The target was an arachnid acylphosphatase.

Target sequence: MYTSTAISSASTYHVSSISSSSPINRVLVQIDFEVFGDFSGVYFTKYAKEMSEKLGLKGWVMLSRRGTVIGQIQGEKEKIDEMALWLRLQGSPGSRIEHANFTNWQIIDSITYRNFSIRF

Starting nanobody, numbered sequentially along the chain: QLQLQESGPGLVKPSETLSLTCTVSGGPLLGVMVTLGWIRQPPGKGLEWIGHISDSLITHYEPSLENRVTISVDTSKNQFSLKLSSVTAADTAVYYCARFSIRLSEAHRGQGTLVTVSS

Predicted complex (target, then binder):
């Protein structure tokens, strides 16, 4: 299934010369999320961790007691955008996503998580 | 309230370019953490994401379509568009435009328009 690769088209070429402008003041963002749908047997939190790590995001994800997927992500705005789209529109193979709430959006001064983890 | 409407030809010949426009009414086209995108549903199949453009005007396309697809924005008309070149029968689908405000948790999708690729 190519679905994860379709969103993860982060074909980032490192700037190979000083002549191209590199944004050195990238906006860092934090958001909370809750994803509603059917996540039985689809390893949603594992795929979410892998996608977040690919995008360089920090934070956490877990299955809630009511069967939703919740978490918090921190990182560069464009990568937060990509992850949010993945959470709302694609998800892991076989998952059915009905809705996603994104709350507590804020610009942050620094990343406060050391890694991206699955919580229980 | 914000609404999206697709427009464009419903019939496209093989090898030609599929061209669709999405008109956004009842609200702004762009905004902080707003993403504009195109999805399609081939007959009898699930939804397929084609690509999107961020509020920073950076485009992201599905890799298998990347060399054939262009998404663009016209803020003066509150519209965004899709061009998909070199179409084949495999591109026959219902095409939807979508606007997603991540910050507000608001997703809007058009009614969809059938595009048939046939000689």

All structures and changes in binding were predicted computationally, and none was confirmed by measurement.

## Round 1: R103L

When introduced into the starting nanobody, R103L was predicted to impair binding. In CDR3, R103 had rested against target W105, whereas the leucine variant could not be placed reliably, leaving the cause unclear. The starting design remained the current lead.

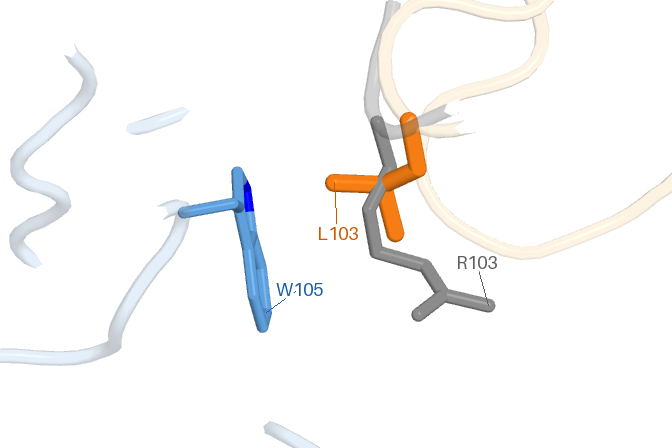
R103L beside target W105, with the old side chain in gray, the new one in orange and the target in blue. Throughout, dashed lines are the polar contacts of just the one model drawn; a bond that most other predictions lack is treated as absent in the text.

## Round 2: D55W+I102Y

In the D55W+I102Y variant, predicted recognition of the target was poorer. Binder D55 in CDR2 had formed a salt bridge with target K77, while I102 in CDR3 lay against target D81, A84 and F102. No dependable complex emerged, and the pair was dropped. Either the lost charge or the added aromatic bulk could have been responsible.

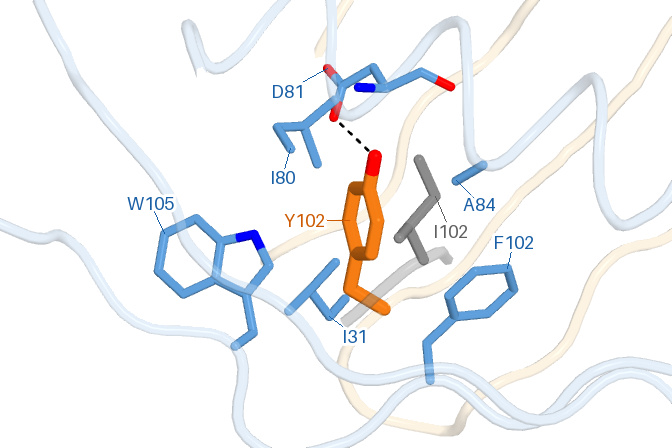
I102Y among target I31, I80, D81, A84, F102 and W105.

## Round 3: F100L+A107P

Modelled with the target, F100L+A107P was seemingly a weaker binder. Within CDR3, F100 had contacted target L85, R88 and F102, and A107 had grazed R88. The variant had no well-defined binding mode and was set aside. Leucine may have filled the site less well, or proline may have constrained the loop.

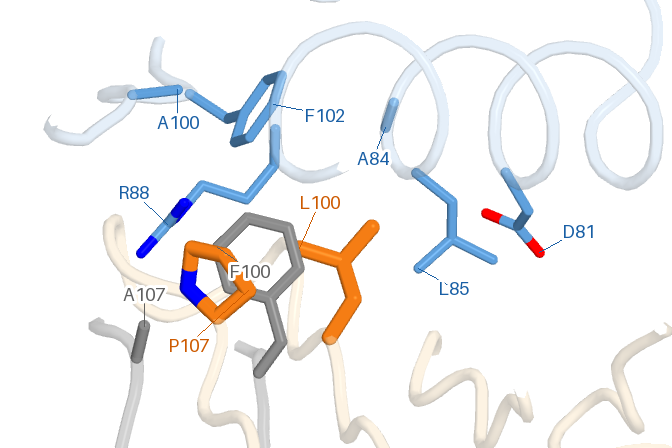
F100L+A107P with target D81, A84, L85, R88, A100 and F102.

## Round 4: R103V+A107K

Adding R103V+A107K was expected to weaken binding. The substitutions removed the arginine lying on target W105 and introduced a positive charge near target R88. Repulsion was plausible, but the variant's placement was too uncertain to show it, and neither change was kept.

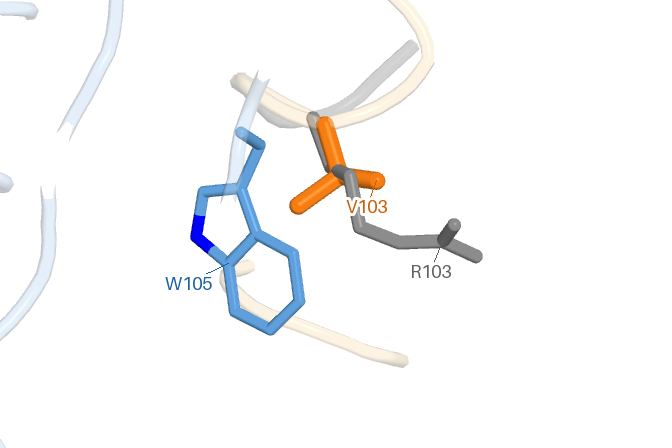
R103V near target W105, with the variant laid onto the earlier design's pose.

## Round 5: Y61R+F100W

When Y61R+F100W was made, computed binding went down. Binder Y61 in CDR2 had no persistent target contact, whereas F100 sat against the target helix bearing L85 and R88. Tryptophan may have been too large there, although no reliable complex supported this and an effect of Y61R could not be excluded. The starting design was retained.

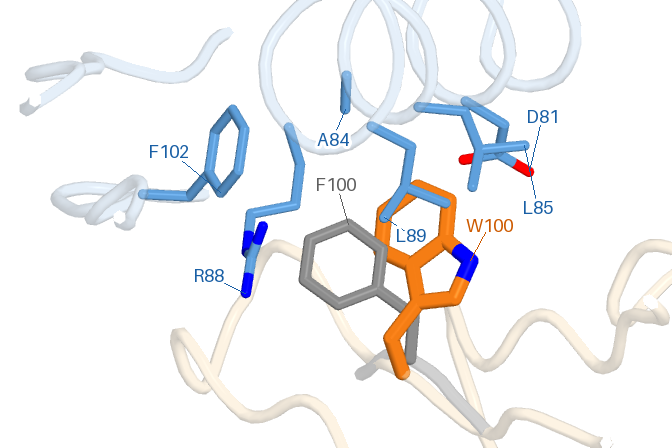
F100W laid onto the earlier pose, with target D81, A84, L85, R88, L89 and F102.

## Round 6: T35I+Y61M

Variant T35I+Y61M behaved as an improved binder in the predictions and became the current lead. In CDR1, T35 had contacted target L85; after a shift in pose, I35 reached both D81 and L85. Binder position 61 still made no lasting contact. Isoleucine's larger nonpolar surface may have fitted the helix better, but the two substitutions were not tested separately.

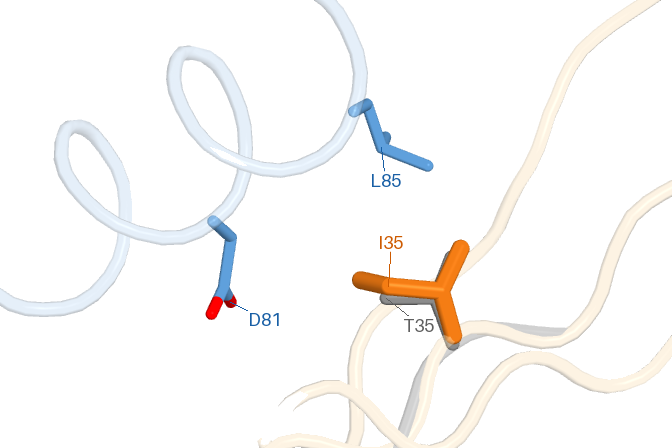
T35I with target D81 and L85, the old binder laid onto the new pose.

## Round 7: F100M

Introduced into the current lead, F100M was predicted to improve binding and was carried forward. Methionine kept the contacts with target L85 and R88 and exchanged F102 for A84, suggesting that a flexible nonpolar chain suited this helical surface. The nanobody also moved: its L47 backbone gained a hydrogen bond to target Q90, W49 replaced H60 against target E82, and L57 met target V15. The benefit may therefore have been distributed across the interface.

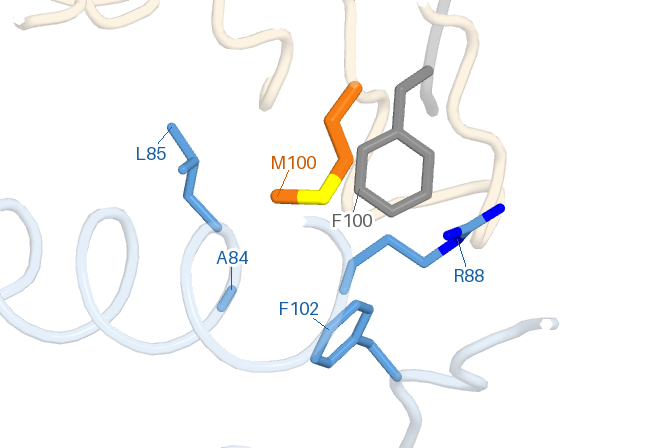
F100M with target A84, L85, R88 and F102.

## Round 8: M33N+H60K

In the M33N+H60K variant, predicted recognition was about the same, and the current lead was unchanged. In CDR1, N33 preserved methionine's contact with target W105. In CDR2, K60 gave up histidine's hydrogen bond and packing with target E78 and approached the similarly charged target K79. As the pose shifted, binder S56 lost its bond to E78 while M100 gained target F102, perhaps offsetting the losses.

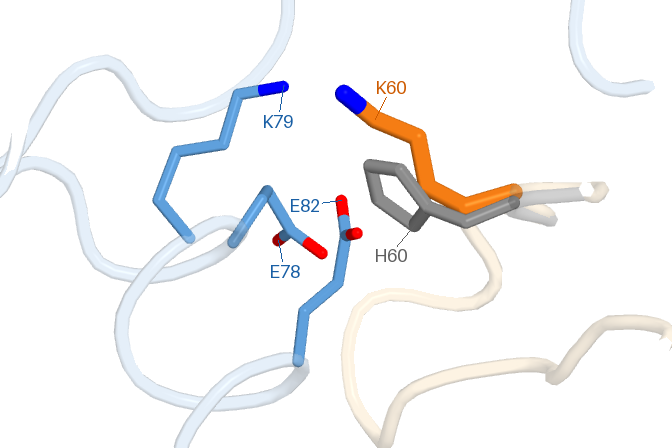
H60K with target E78, K79 and E82.

## Round 9: D55I

The modelled D55I variant appeared to be a far weaker binder and was rejected. Isoleucine could not maintain aspartate's salt bridge to target K77, and no credible binding arrangement was obtained. This single substitution suggested that the carboxylate was valuable despite lying near the negative charge of target D81.

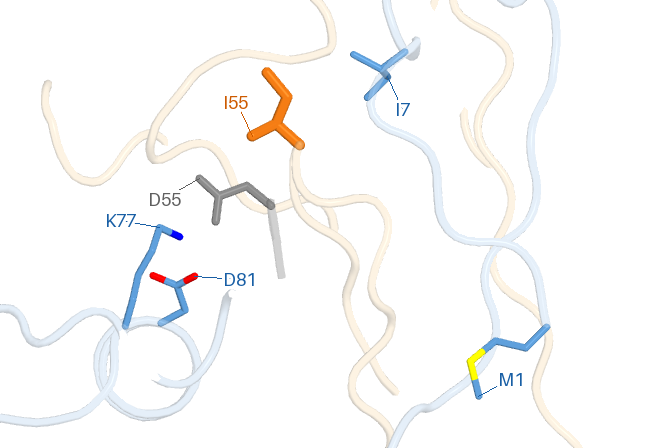
D55I with target M1, I7, K77 and D81.

## Round 10: S54N

Adding S54N was expected to make binding weaker. Binder S54 in CDR2 had hydrogen-bonded to target E78, whereas asparagine only brushed K77, E78 and D81. In the shifted complex, binder S56 and H60 also lost their bonds to E78, although E62 gained a salt bridge to target K54. The longer side chain apparently disturbed a polar network suited to serine, which was retained.

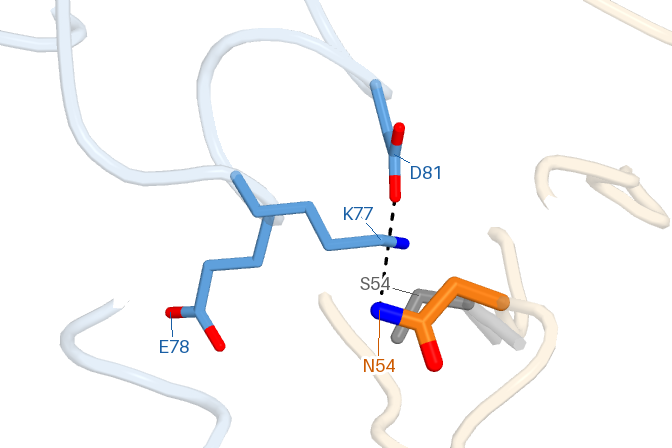
S54N with target K77, E78 and D81.

## Round 11: L30I+S105N

With L30I+S105N, predicted binding fell. Binder position 30 in CDR1 switched from target Y2 to I7. In CDR3, N105 kept serine's hydrogen bond to the target F102 backbone and added contact with N101, while binder L57 lost target V15. These modest exchanges did not clearly explain the decline, and the pair was discarded.

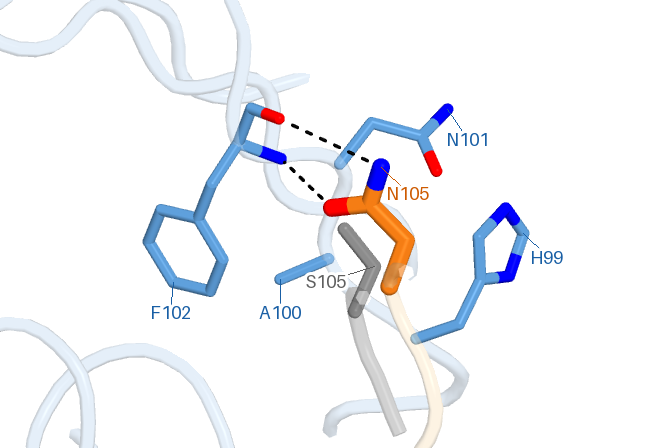
S105N with target H99, A100, N101 and F102.

## Round 12: M33F+S105I

Variant M33F+S105I behaved as a severely compromised binder in the modelling and was not kept. Binder M33 had lain against target W105, and S105 had bonded to the target strand at F102. The variant found no convincing placement. Loss of the serine hydroxyl was one possible cause, and crowding by phenylalanine another.

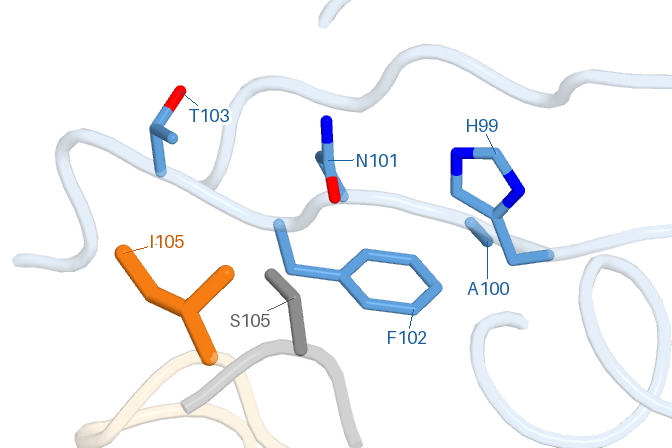
S105I beside target residues H99 to T103.

## Round 13: R103L+A107F

When introduced together, R103L+A107F improved predicted binding, and this variant became the current lead. Binder R103 had by then no stable contact, whereas L103 reached target W105. F107 extended alanine's contact with target R88 to include L89. In the adjusted pose, binder M33 gained target K77 and M100 gained F102, while L47 lost its bond to target Q90, and W49 and H52 left target E82.

Added nonpolar packing from CDR3 plausibly outweighed these losses. Because R103L alone had been unfavorable in round 1, either F107 compensated for it or its effect depended on the surrounding sequence.

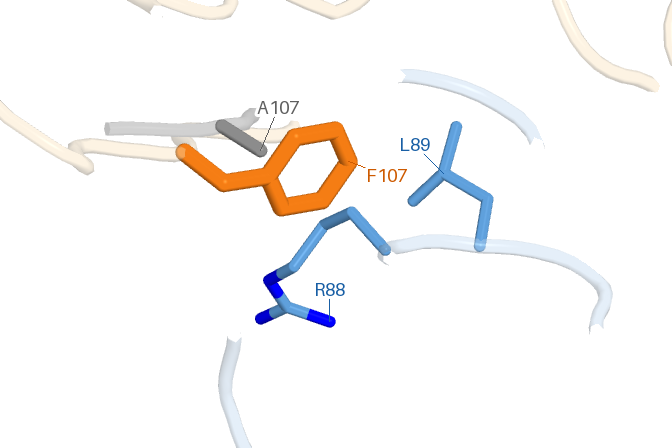
A107F with target R88 and L89.

## Round 14: L57V

In the L57V variant, computed recognition was poorer. Binder L57 in CDR2 had only skimmed target A6, Y13 and I18. Valine settled against target I7 in an altered pose, and binder H60 gained packing with target E78. The contacts offered no clear reason for the result, and leucine stayed.

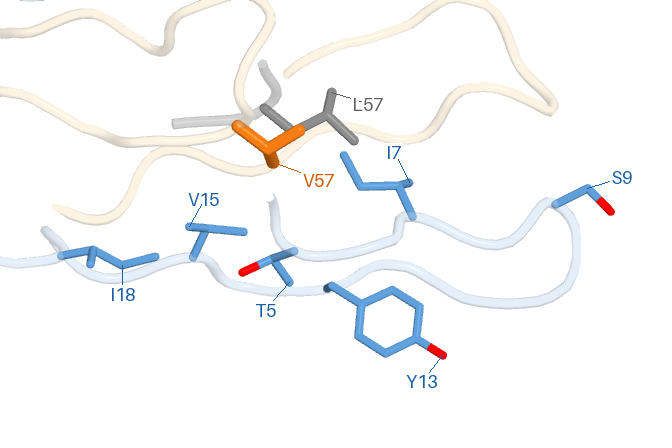
L57V with target T5, I7, S9, Y13, V15 and I18.

## Round 15: I35V

Modelled in complex, I35V was seemingly little different as a binder. Although the pose moved, valine contacted target D81 and L85 as isoleucine had, suggesting that either branched nonpolar residue sufficed. The current lead kept I35.

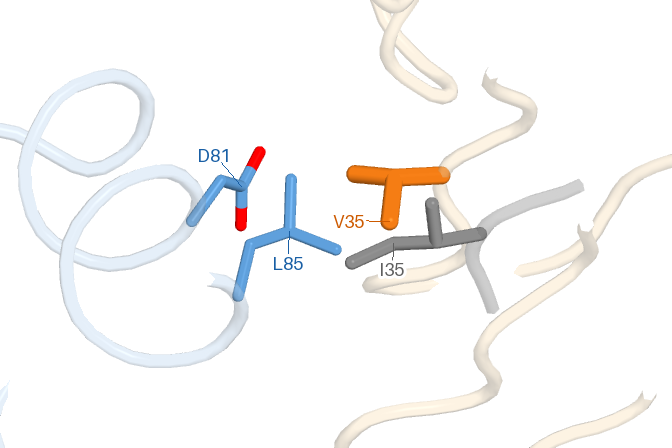
I35V with target D81 and L85.

## Round 16: I58T+F107L

Adding I58T+F107L was expected to loosen binding. Binder I58 in CDR2 had rested on target E78, but threonine made only marginal contact with E78 and S22. Binder L107 still met target R88 and L89, while M100 lost target F102 as the pose changed. Reduced packing from either smaller side chain could have contributed, and neither was adopted.

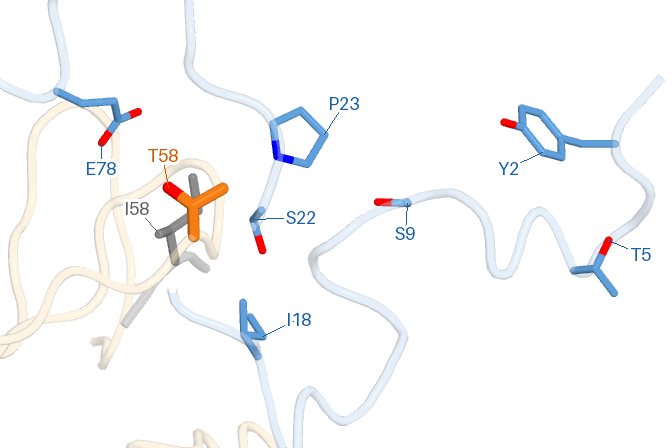
I58T with nearby target residues including I18, S22, P23 and E78.

## Round 17: I35N+S54T

When I35N+S54T was made, predicted binding dropped sharply. In a shifted pose, binder N35 kept target L85 but lost D81, and T54 merely grazed D81 in place of serine's hydrogen bond to target E78. Polarity at position 35 and an extra methyl group at position 54 were both plausible liabilities, and the pair was rejected.

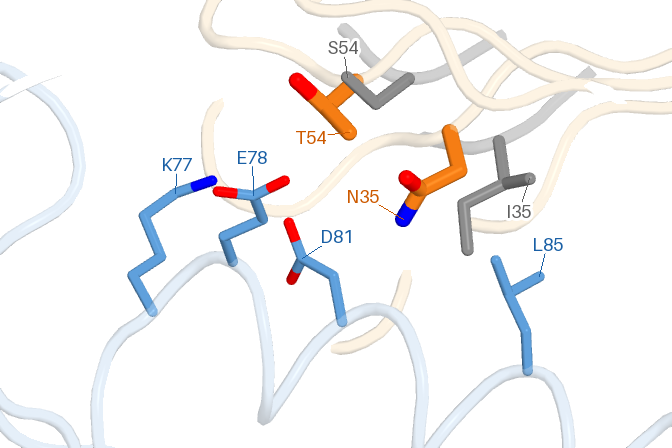
I35N+S54T with target K77, E78, D81 and L85.

## Round 18: S54K+T59L

Variant S54K+T59L behaved computationally as a much poorer binder and was abandoned. In CDR2, S54 had bonded to target E78, while T59 had lightly touched target T5 and S9. The variant could not be positioned with confidence. Lysine might have been too long for the serine site despite the acidic residues nearby, although T59L may also have contributed.

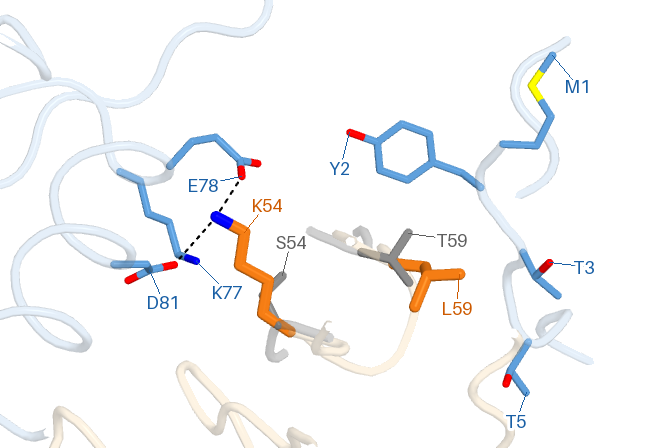
S54K+T59L with target M1, Y2, T3, T5, K77, E78 and D81.

## Round 19: I35D+S105R

Introducing I35D+S105R was predicted to impair binding greatly, and the current lead stood. Binder I35 had contacted target D81 and L85, and S105 had bonded to the target F102 backbone. Aspartate may have been repelled by D81, and arginine may not have fitted beside the strand, but no trustworthy complex was available to distinguish these explanations.

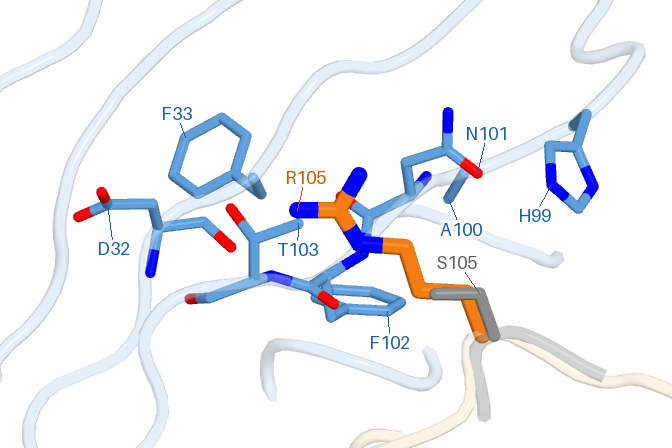
S105R laid onto the earlier pose, with target D32, F33 and H99 to T103.

## The final design and the target's preferences

The best design was that of round 13, carrying T35I+Y61M+F100M+R103L+A107F. It was predicted to bind far better than the start, and its interface was modelled with confidence.

Final sequence: QLQLQESGPGLVKPSETLSLTCTVSGGPLLGVMVILGWIRQPPGKGLEWIGHISDSLITHMEPSLENRVTISVDTSKNQFSLKLSSVTAADTAVYYCARMSILLSEFHRGQGTLVTVSS

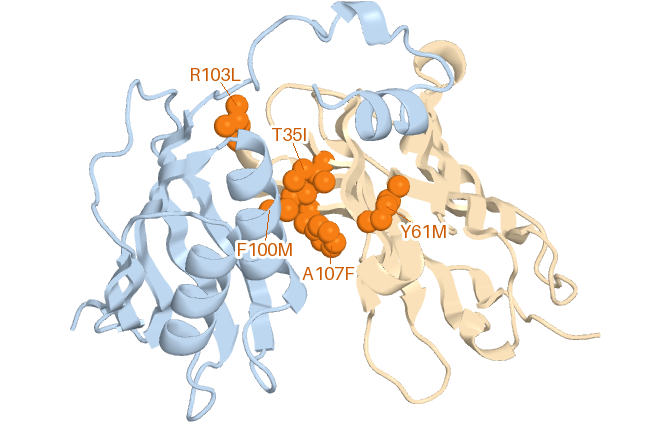
The final complex, with the target in pale blue, the binder in pale orange and side chains that differ from the start as orange spheres.

The predictions favored a binder that met one end of the target's K77 to L89 helical stretch with polar groups and covered the rest with largely nonpolar ones. In CDR2, this meant an acidic D55 opposite target K77, with S54, S56 and H60 hydrogen-bonding to target E78 and I58 lying against it. Every variant that replaced S54 or D55 fared worse, whereas replacement of H60 was tolerated alongside M33N.

Further along the helix, the models preferred isoleucine or valine at binder position 35, which shared target L85 with H52, and methionine at position 100 against target A84, L85, R88 and F102. Binder I102 also spanned helix and strand, and the small polar S105 bonded to the target F102 backbone. Binder M33 and L103 covered target W105, and F107 covered target R88 and L89, although L103 and F107 were favored only as a pair.

The predictions argued most directly against lengthening binder S54, making D55 nonpolar or shortening L57. On the weaker evidence of paired substitutions, they also disfavored asparagine or aspartate at position 35, tryptophan at 100, tyrosine at 102 and larger residues at 105.